The target was a D-Ala-D-Ala carboxypeptidase family metallohydrolase from Flavobacteriaceae.

Target sequence: MALLMGGAFLAYKFSKSSVKSKPYKRNGIAVDLSVFDSPDMPGSGNCMERRLIAMLHNLSLKTGYPIFSWINSGARSEAHNRKLGGLRNSSHKIPTCKAVDIRASSKSIRNNLAMAARDVGFKRIGVGNTFVHLDVDEGKSQYVAWGYLVGLLRRLILLCSCYSLPKASMK

Starting nanobody, numbered sequentially along the chain: EVQLVESGGGLVQAGESLRLSCAASGSTSDINFWGWYRQPPGKQREGVAAITSNGVTAYAESVKGRFAISKANAKNTVYLQMNSLRPEDTAVYYCKVYKQWSSYWGQGTQVTVSS

Structure prediction before any mutation:
């Protein structure tokens, strides 16, 4: 059955972008932090790493996408993380709060987000079926992309060293 | 401006308890997140516990059931009750708050747990 290869979960290390990212700008960012709440913990979006939010703002500027309207998951309580099948050491979990999932229903939008995320300085990029995961967790492998990367491999491979990641480290 | 001062650290034996305090002063009216973080020797700083304005708490897996975060609103003070301490809890413990887009850290207090 050829389908064994068609949906393969892939992981690749990618090269640093030659595009220099703009300096982080905090002033003038108007973001309702409740969009990042764990659904079972009102106010928990206040936990979110501010550098991550600034990088998401840069991503929104670079893509023209309304990134903050597309937040699928930000901060997670322990209970919510388990409900979603997240890893014990998930970068989403409170009080770590270093990860976000951005809703992206079309493959074209997911691919554009992943490439733009690399360009604005994200070093950890997961591409799901309906979302893109981004995180700034320095305690995990850096310059890695994983998930459903088929449409991205030609663009990423020109600039990356590829290797496998353990499945458990990708959530 | 917000200034944070941690206290309550010290040397204890495994199985004992400590209570850390973090007193906030200055412009504290817009603080919306309080957290405790720790830096073990030779390791990166890691999250320990958090509390929101509504009093909802969250904990790192390694401390859940042993540590309890609480807040005394009238005193602008956050506490970390640390029970059943283990040698791996040895670290400098930091209090952190967010006031809108700004983060503020305390200077840290050392906790050392001997076996």
């Amino acid at each position: 059955m050829a389908l064994l290869m068609g949906g393969a979960f892939l992981a690749y290390k990618f090269s640093k972008s030659s595009v220099k990212s703009k300096p982080y700008k905090r002033n003038g960012i108007a973001v309702d932090l409740s969009v990042f709440d764990s659904p079972d913990m009102p106010g928990s979006g206040n936990c979110m790493e501010r550098r991550l939010i600034a990088m998401l703002h840069n991503l929104s500027l670079k893509t023209g996408y309304p990134i903050f309207s597309w937040i699928n998951s930000g901060a997670r309580s322990e209970a919510h993380n388990r409900k979603l099948g997240g890893l014990r050491n998930s970068s989403h979990k409170i009080p770590t709060c270093k990860a976000v999932d951005i809703r992206a229903s079309s493959k074209s939008i997911r691919n554009n987000l992943a490439m733009a995320a690399r360009d604005v300085g994200f070093k950890r990029i997961g591409v799901g079926n309906t979302f893109v995961h981004l995180d700034v967790d320095e305690g995990k492998s850096q310059y890695v992309a994983w998930g459903y990367l088929v449409g991205l491999l030609r663009r990423l491979i020109l600039l990356c060293s590829c290797y496998s990641l353990p499945k458990a480290s990708m959530k | 401006e917000v200034q944070l001062v941690e206290s309550g650290g010290g040397l204890v034996q495994a199985g004992e308890s400590l209570r850390l305090s973090c007193a906030a002063s200055g412009s504290t009216s817009d603080i919306n997140f309080w957290g405790w973080y720790r830096q073990p020797p030779g390791k990166q700083r890691e999250g320990v516990a958090a509390i929101t304005s509504n009093g909802v708490t969250a904990y790192a897996e390694s401390v859940k059931g042993r540590f309890a975060i609480s807040k005394a609103n009238a005193k602008n003070t956050v506490y970390l009750q640390m029970n059943s301490l283990r040698p791996e809890d040895t670290a400098v413990y930091y209090c952190k708050v967010y006031k809108q887009w700004s983060s503020y850290w305390g200077q840290g207090t050392q906790v050392t747990v001997s076996s």

All structures and outcomes here were computed rather than measured, with each mutation's effect inferred from a model's assessment of the predicted interface.

## Step 1: Asn54Asp

Asn54Asp put a negative charge in the binder's CDR2. The starting design had no reliable placement on the target, so Asn54 had no assignable partners. The result was a predicted loss. The variant's placement was also uncertain, leaving no contacts to explain it.

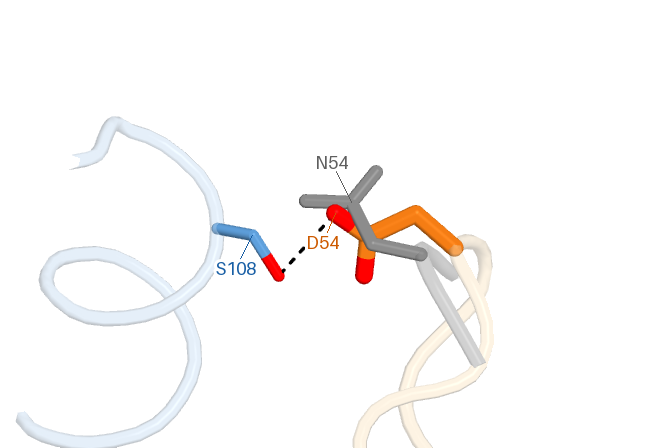
Asn54Asp near target Ser108, with the old binder laid onto the new pose; close-ups show old side chains in gray, new ones in orange and target residues in blue. Each close-up shows one of several predicted models, with close polar atoms joined by dashes; the text goes by what most predictions agree on, which may be fewer bonds.

## Step 2: Asn54Ile/Ala58Ser

Again on the starting design, Asn54Ile/Ala58Ser made one CDR2 position hydrophobic and another more polar, neither having known contacts. A predicted loss followed. No dependable pose emerged, and the two effects could not be separated.

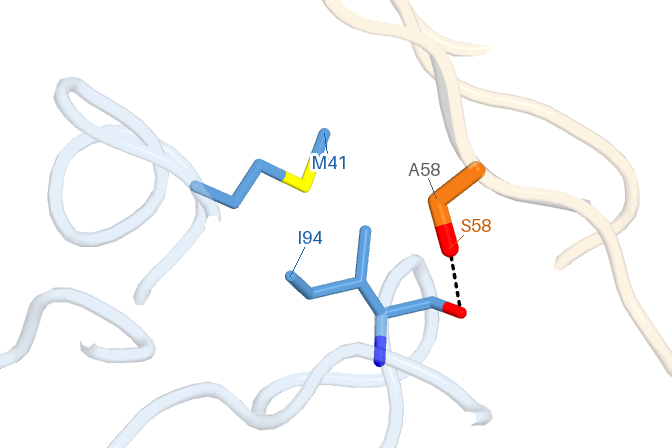
Ala58Ser with target Met41 and Ile94.

## Step 3: Thr52Asn/Tyr98Val

Thr52Asn/Tyr98Val introduced an amide in CDR2 and removed an aromatic ring from CDR3, at positions whose partners were undefined. The pair gave a predicted loss against the start, with too uncertain a pose to suggest why.

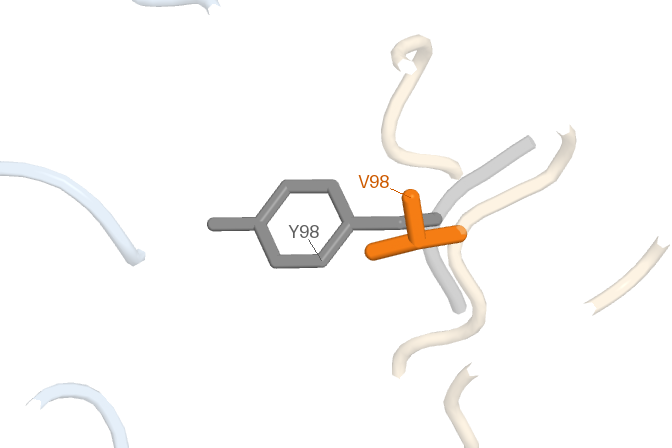
Tyr98Val, with the old binder laid onto the new pose and no target residue close enough to draw.

## Step 4: Phe33Met/Asn54Asp

Phe33Met/Asn54Asp combined a flexible replacement for a CDR1 ring with the CDR2 aspartate. Neither original residue had assignable contacts. This brought a predicted loss, and the start remained the current lead. The binding mode was still unresolved.

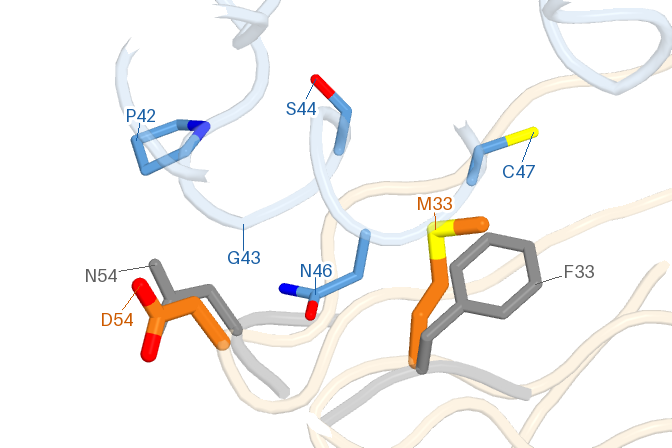
Phe33Met/Asn54Asp with target Pro42, Gly43, Ser44, Asn46 and Cys47.

## Step 5: Val56His

Val56His exchanged a branched CDR2 side chain, with no defined partner, for an imidazole. It produced a large predicted gain and became the current lead. The binder now had a credible pose, with His56 against target Met41. A flat ring can lie favorably along methionine's polarizable side chain, which may have helped settle CDR2 on this target loop.

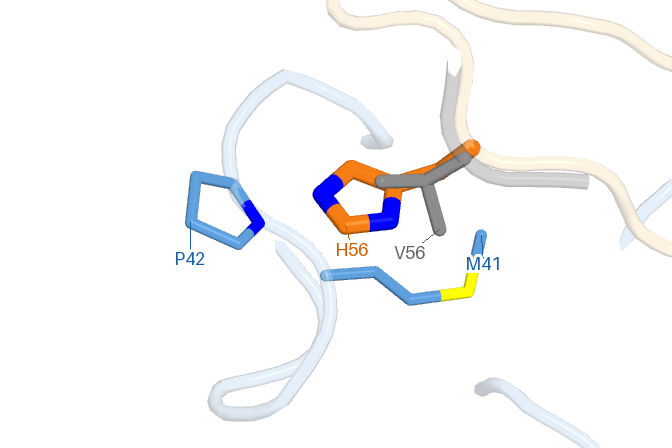
Val56His with target Met41 and Pro42.

## Step 6: Lys99Asp/Trp101Val

With His56 carried forward, Lys99Asp/Trp101Val altered CDR3. Lys99 had no consistent partner, whereas Trp101 lay against target Arg26, Ile29, Val31, Arg50 and Ile53. The outcome was a predicted loss.

Val101 reached only target Gly28, and Asp99 made a hydrogen bond through its backbone to target Arg50. Elsewhere, binder Gln44 hydrogen-bonded to the backbone of target Glu138 and Gly139, and His56 met target Pro42. These additions apparently could not replace the indole's broad coverage.

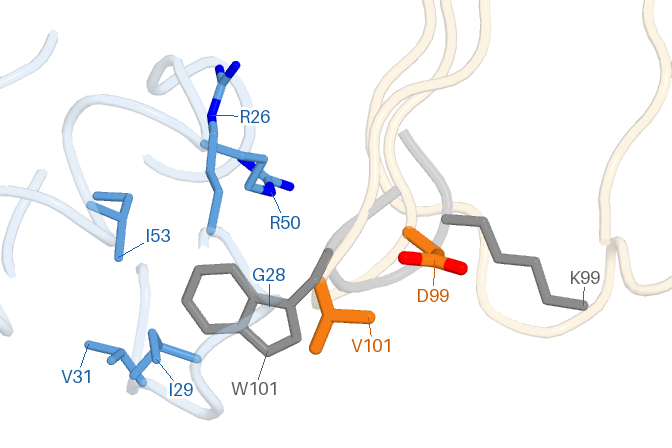
Lys99Asp/Trp101Val with target Arg26, Gly28, Ile29, Val31, Arg50 and Ile53.

## Step 7: Ala58Ser/Ser102Thr

Ala58Ser/Ser102Thr changed an alanine resting on target Ile94 and a CDR3 serine without a regular contact. Together they gave a predicted loss. Ser58 touched target Met41 and Ile94 and hydrogen-bonded to the latter's backbone, while Thr102 stayed unengaged. Binder Phe33 also reached Ile94, but Asn54 lost its hydrogen bond to the backbone of target Pro42, and Trp101 left target Arg26. The new bond may have come at the cost of a shifted fit.

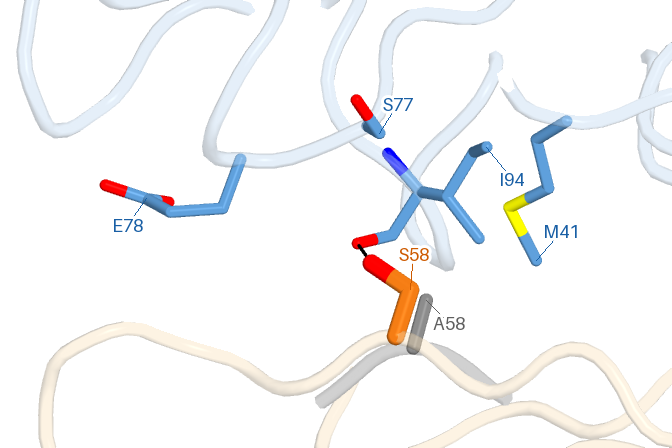
Ala58Ser with target Met41, Ser77, Glu78 and Ile94.

## Step 8: Ala58Ser

Ala58Ser alone added a hydroxyl to the methyl group facing target Ile94. The predicted loss was large, and the binder could no longer be placed reliably. A polar group probably suits this hydrophobic contact poorly, although the contacts did not explain why the loss was milder alongside Ser102Thr.

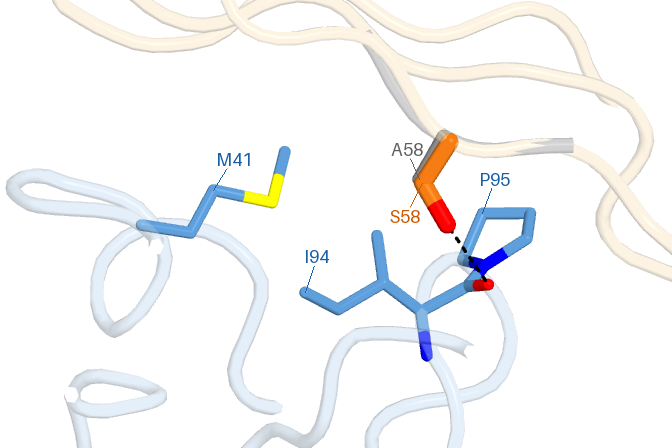
Ala58Ser with target Met41, Ile94 and Pro95.

## Step 9: Ser102Thr/Tyr104Trp

Ser102Thr/Tyr104Trp enlarged two CDR3 residues that had no persistent contact with the target. A large predicted loss resulted. Neither replacement found a partner, though binder His56 gained target Pro42 and Trp101 gained target Leu33. Those contacts did not account for the loss; an effect on loop shape is one possibility.

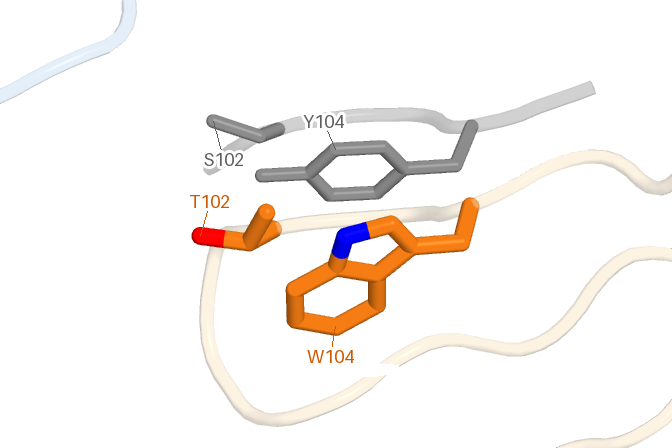
Ser102Thr/Tyr104Trp, with no target residue near enough to draw.

## Step 10: Trp101Val

Trp101Val by itself removed the indole spanning target Arg26, Ile29, Val31, Arg50 and Ile53. It registered a predicted loss. Val101 only grazed the two arginines, while binder Lys64 formed a salt bridge with target Glu78. Valine is hydrophobic but was probably too short to cover this patch, consistent with step 6.

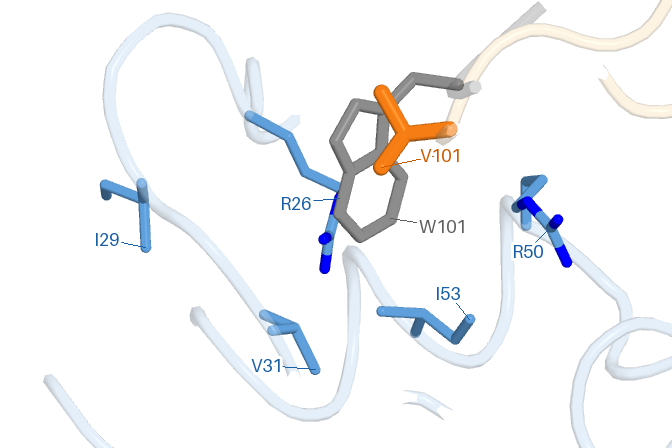
Trp101Val with target Arg26, Ile29, Val31, Arg50 and Ile53.

## Step 11: Thr52Ser/Asn54Leu

Thr52Ser/Asn54Leu changed a threonine that brushed target Pro42, Gly43 and Ser44, and the asparagine bonded to Pro42's backbone. This led to a large predicted loss, with no trustworthy pose. Leucine's side chain cannot donate that hydrogen bond, a plausible cause, but trimming residue 52 may also have mattered.

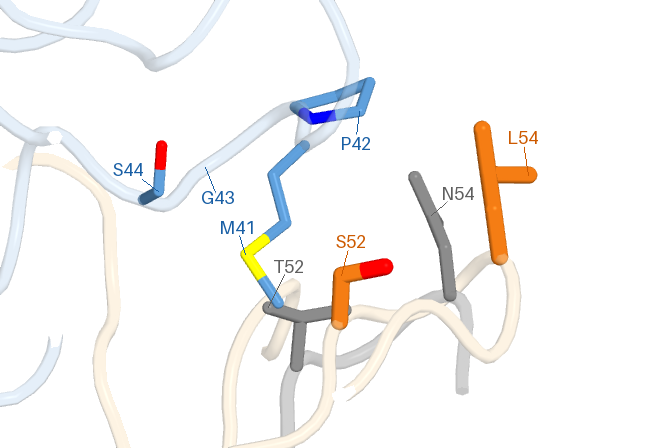
Thr52Ser/Asn54Leu with target Met41, Pro42, Gly43 and Ser44.

## Step 12: Thr52Tyr/Lys96Asn

Thr52Tyr/Lys96Asn replaced the same lightly engaged threonine and a CDR3 lysine just within reach of target Glu49. The variant suffered a large predicted loss, and its placement became uncertain. A rigid ring may have crowded the target loop, or removing the lysine may have cost a charge attraction or altered CDR3.

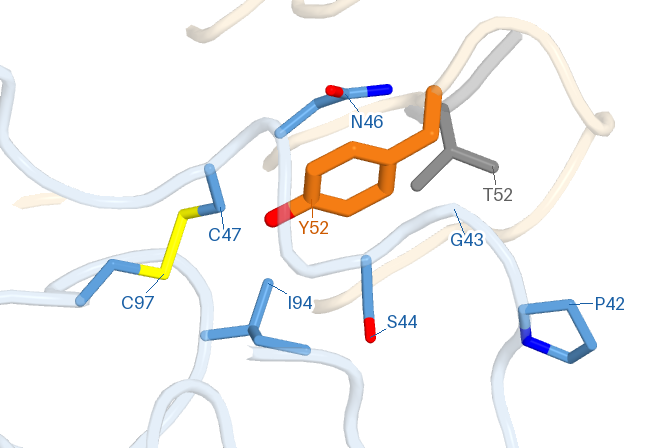
Thr52Tyr, with the variant laid onto the earlier design's pose, near target Pro42 to Ser44, Asn46, Cys47, Ile94 and Cys97.

## Step 13: Phe33Ile

Phe33Ile removed the CDR1 ring lying against Asn46 and Cys47 in a helical part of the target. That single change caused a large predicted loss and left no dependable pose. Hydrophobicity alone seemed insufficient: a branched isoleucine presumably could not reproduce phenylalanine's reach and flat face.

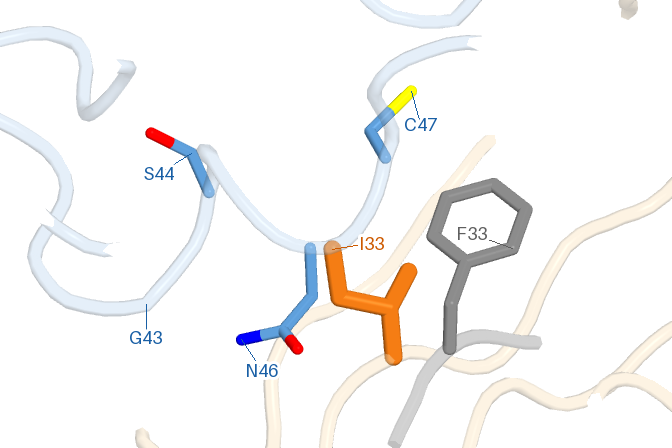
Phe33Ile with target Gly43, Ser44, Asn46 and Cys47.

## Step 14: Asn32Leu/Phe33Ile

Asn32Leu/Phe33Ile changed both that ring and its neighbor, which contacted target Asn46 and hydrogen-bonded to it through the binder backbone. Again there was a large predicted loss with an unresolved pose. Since Phe33Ile did this alone, the step showed only that Leu32 offered no rescue.

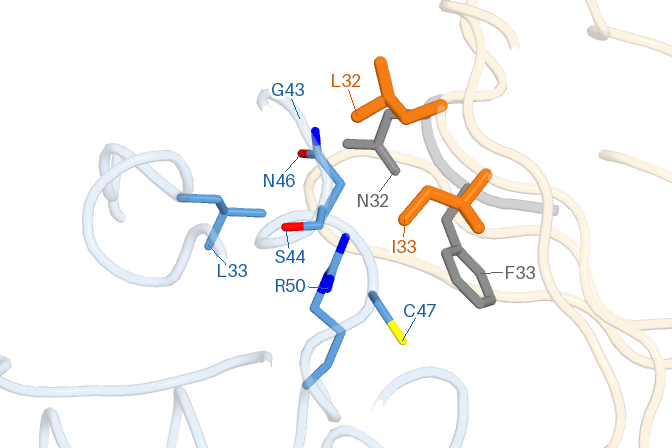
Asn32Leu/Phe33Ile with target Leu33, Gly43, Ser44, Asn46, Cys47 and Arg50.

## Step 15: Thr57Ser/Tyr59Phe

Thr57Ser/Tyr59Phe trimmed a methyl and a hydroxyl from CDR2. Thr57 had skimmed target Met41, and Tyr59 target Ile94 and Pro95. The prediction was essentially unchanged, and the current lead was kept. Both replacements retained those light contacts, while binder Trp101 exchanged target Arg26 for Leu33. The removed groups probably contributed little.

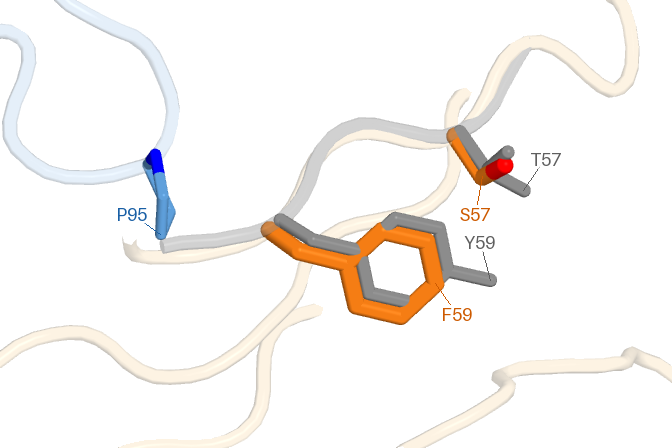
Thr57Ser/Tyr59Phe with target Pro95.

## Step 16: Thr52Leu/Trp101Tyr

Thr52Leu/Trp101Tyr replaced the threonine at the edge of target Pro42, Gly43 and Ser44, and the tryptophan covering target Arg26, Ile29, Val31, Arg50 and Ile53. A large predicted gain made this the current lead.

Leu52 nestled against target Met41, Gly43 and Ser44. Tyr101 lay on target Val31 and Leu33 and hydrogen-bonded to Val31's backbone. Leucine may have filled space that threonine left open, while tyrosine combined an aromatic surface with a polar anchor. Neither mutation was tried alone, so the gain belonged to the pair.

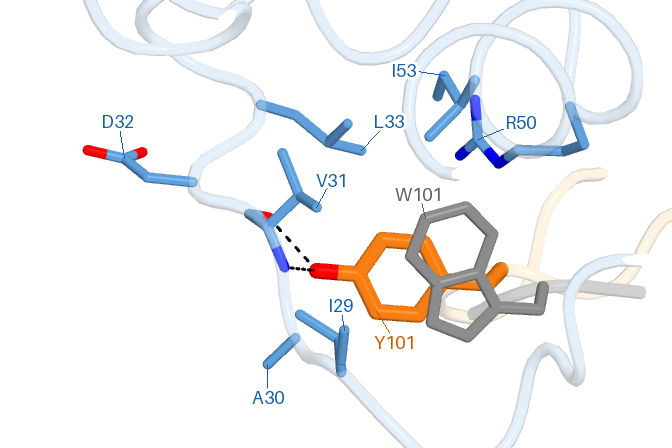
Trp101Tyr with target Ile29 to Leu33, Arg50 and Ile53.

## The resulting design

The best design overall was Thr52Leu/Val56His/Trp101Tyr, a large predicted gain over the start, with a confidently modelled interface.

Final sequence: EVQLVESGGGLVQAGESLRLSCAASGSTSDINFWGWYRQPPGKQREGVAAILSNGHTAYAESVKGRFAISKANAKNTVYLQMNSLRPEDTAVYYCKVYKQYSSYWGQGTQVTVSS

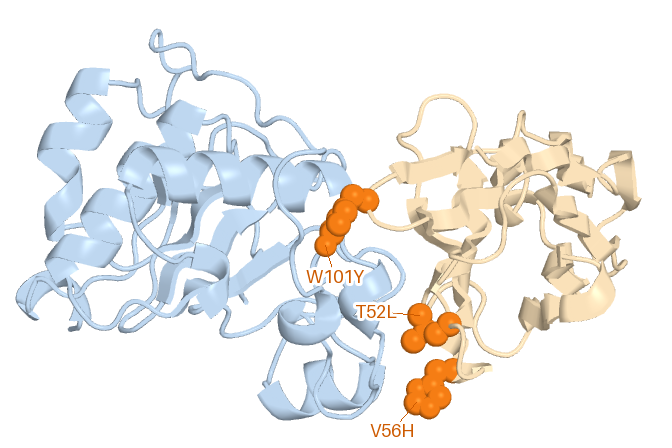
The final complex, with the target in pale blue, the binder in pale orange and the side chains changed by Thr52Leu/Val56His/Trp101Tyr as orange spheres.

## What the target wants

The predictions favored a CDR2 fitted to the target's Met41 to Ser44 stretch: histidine at 56 against Met41, a medium aliphatic side chain at 52, and a hydrogen-bond donor at 54 for Pro42's backbone. Of these, only His56 was established as a gain on its own. Binder position 58 did better with a small nonpolar residue against target Ile94.

Aromatic residues carried much of the remaining modelled interface. Binder Phe33 covered target Asn46 and Cys47, Tyr98 met target Cys47 and Arg50, and Tyr101 engaged target Val31 and Leu33. Polar support came from binder Asn32 bonding to target Asn46 and the Gln100 backbone bonding to target Arg50. The binder's framework Glu61, never varied, formed salt bridges with target Arg88 and Lys93, though it lay near the like-charged target Glu78.

The predictions disfavored isoleucine or valine in place of the rings at binder positions 33 and 101, respectively, and serine at 58. With less certainty, since these mutations came in pairs, they also argued against a hydrophobic residue at 54, a small polar or aromatic one at 52, removal of Lys96, and extra bulk at 102 and 104.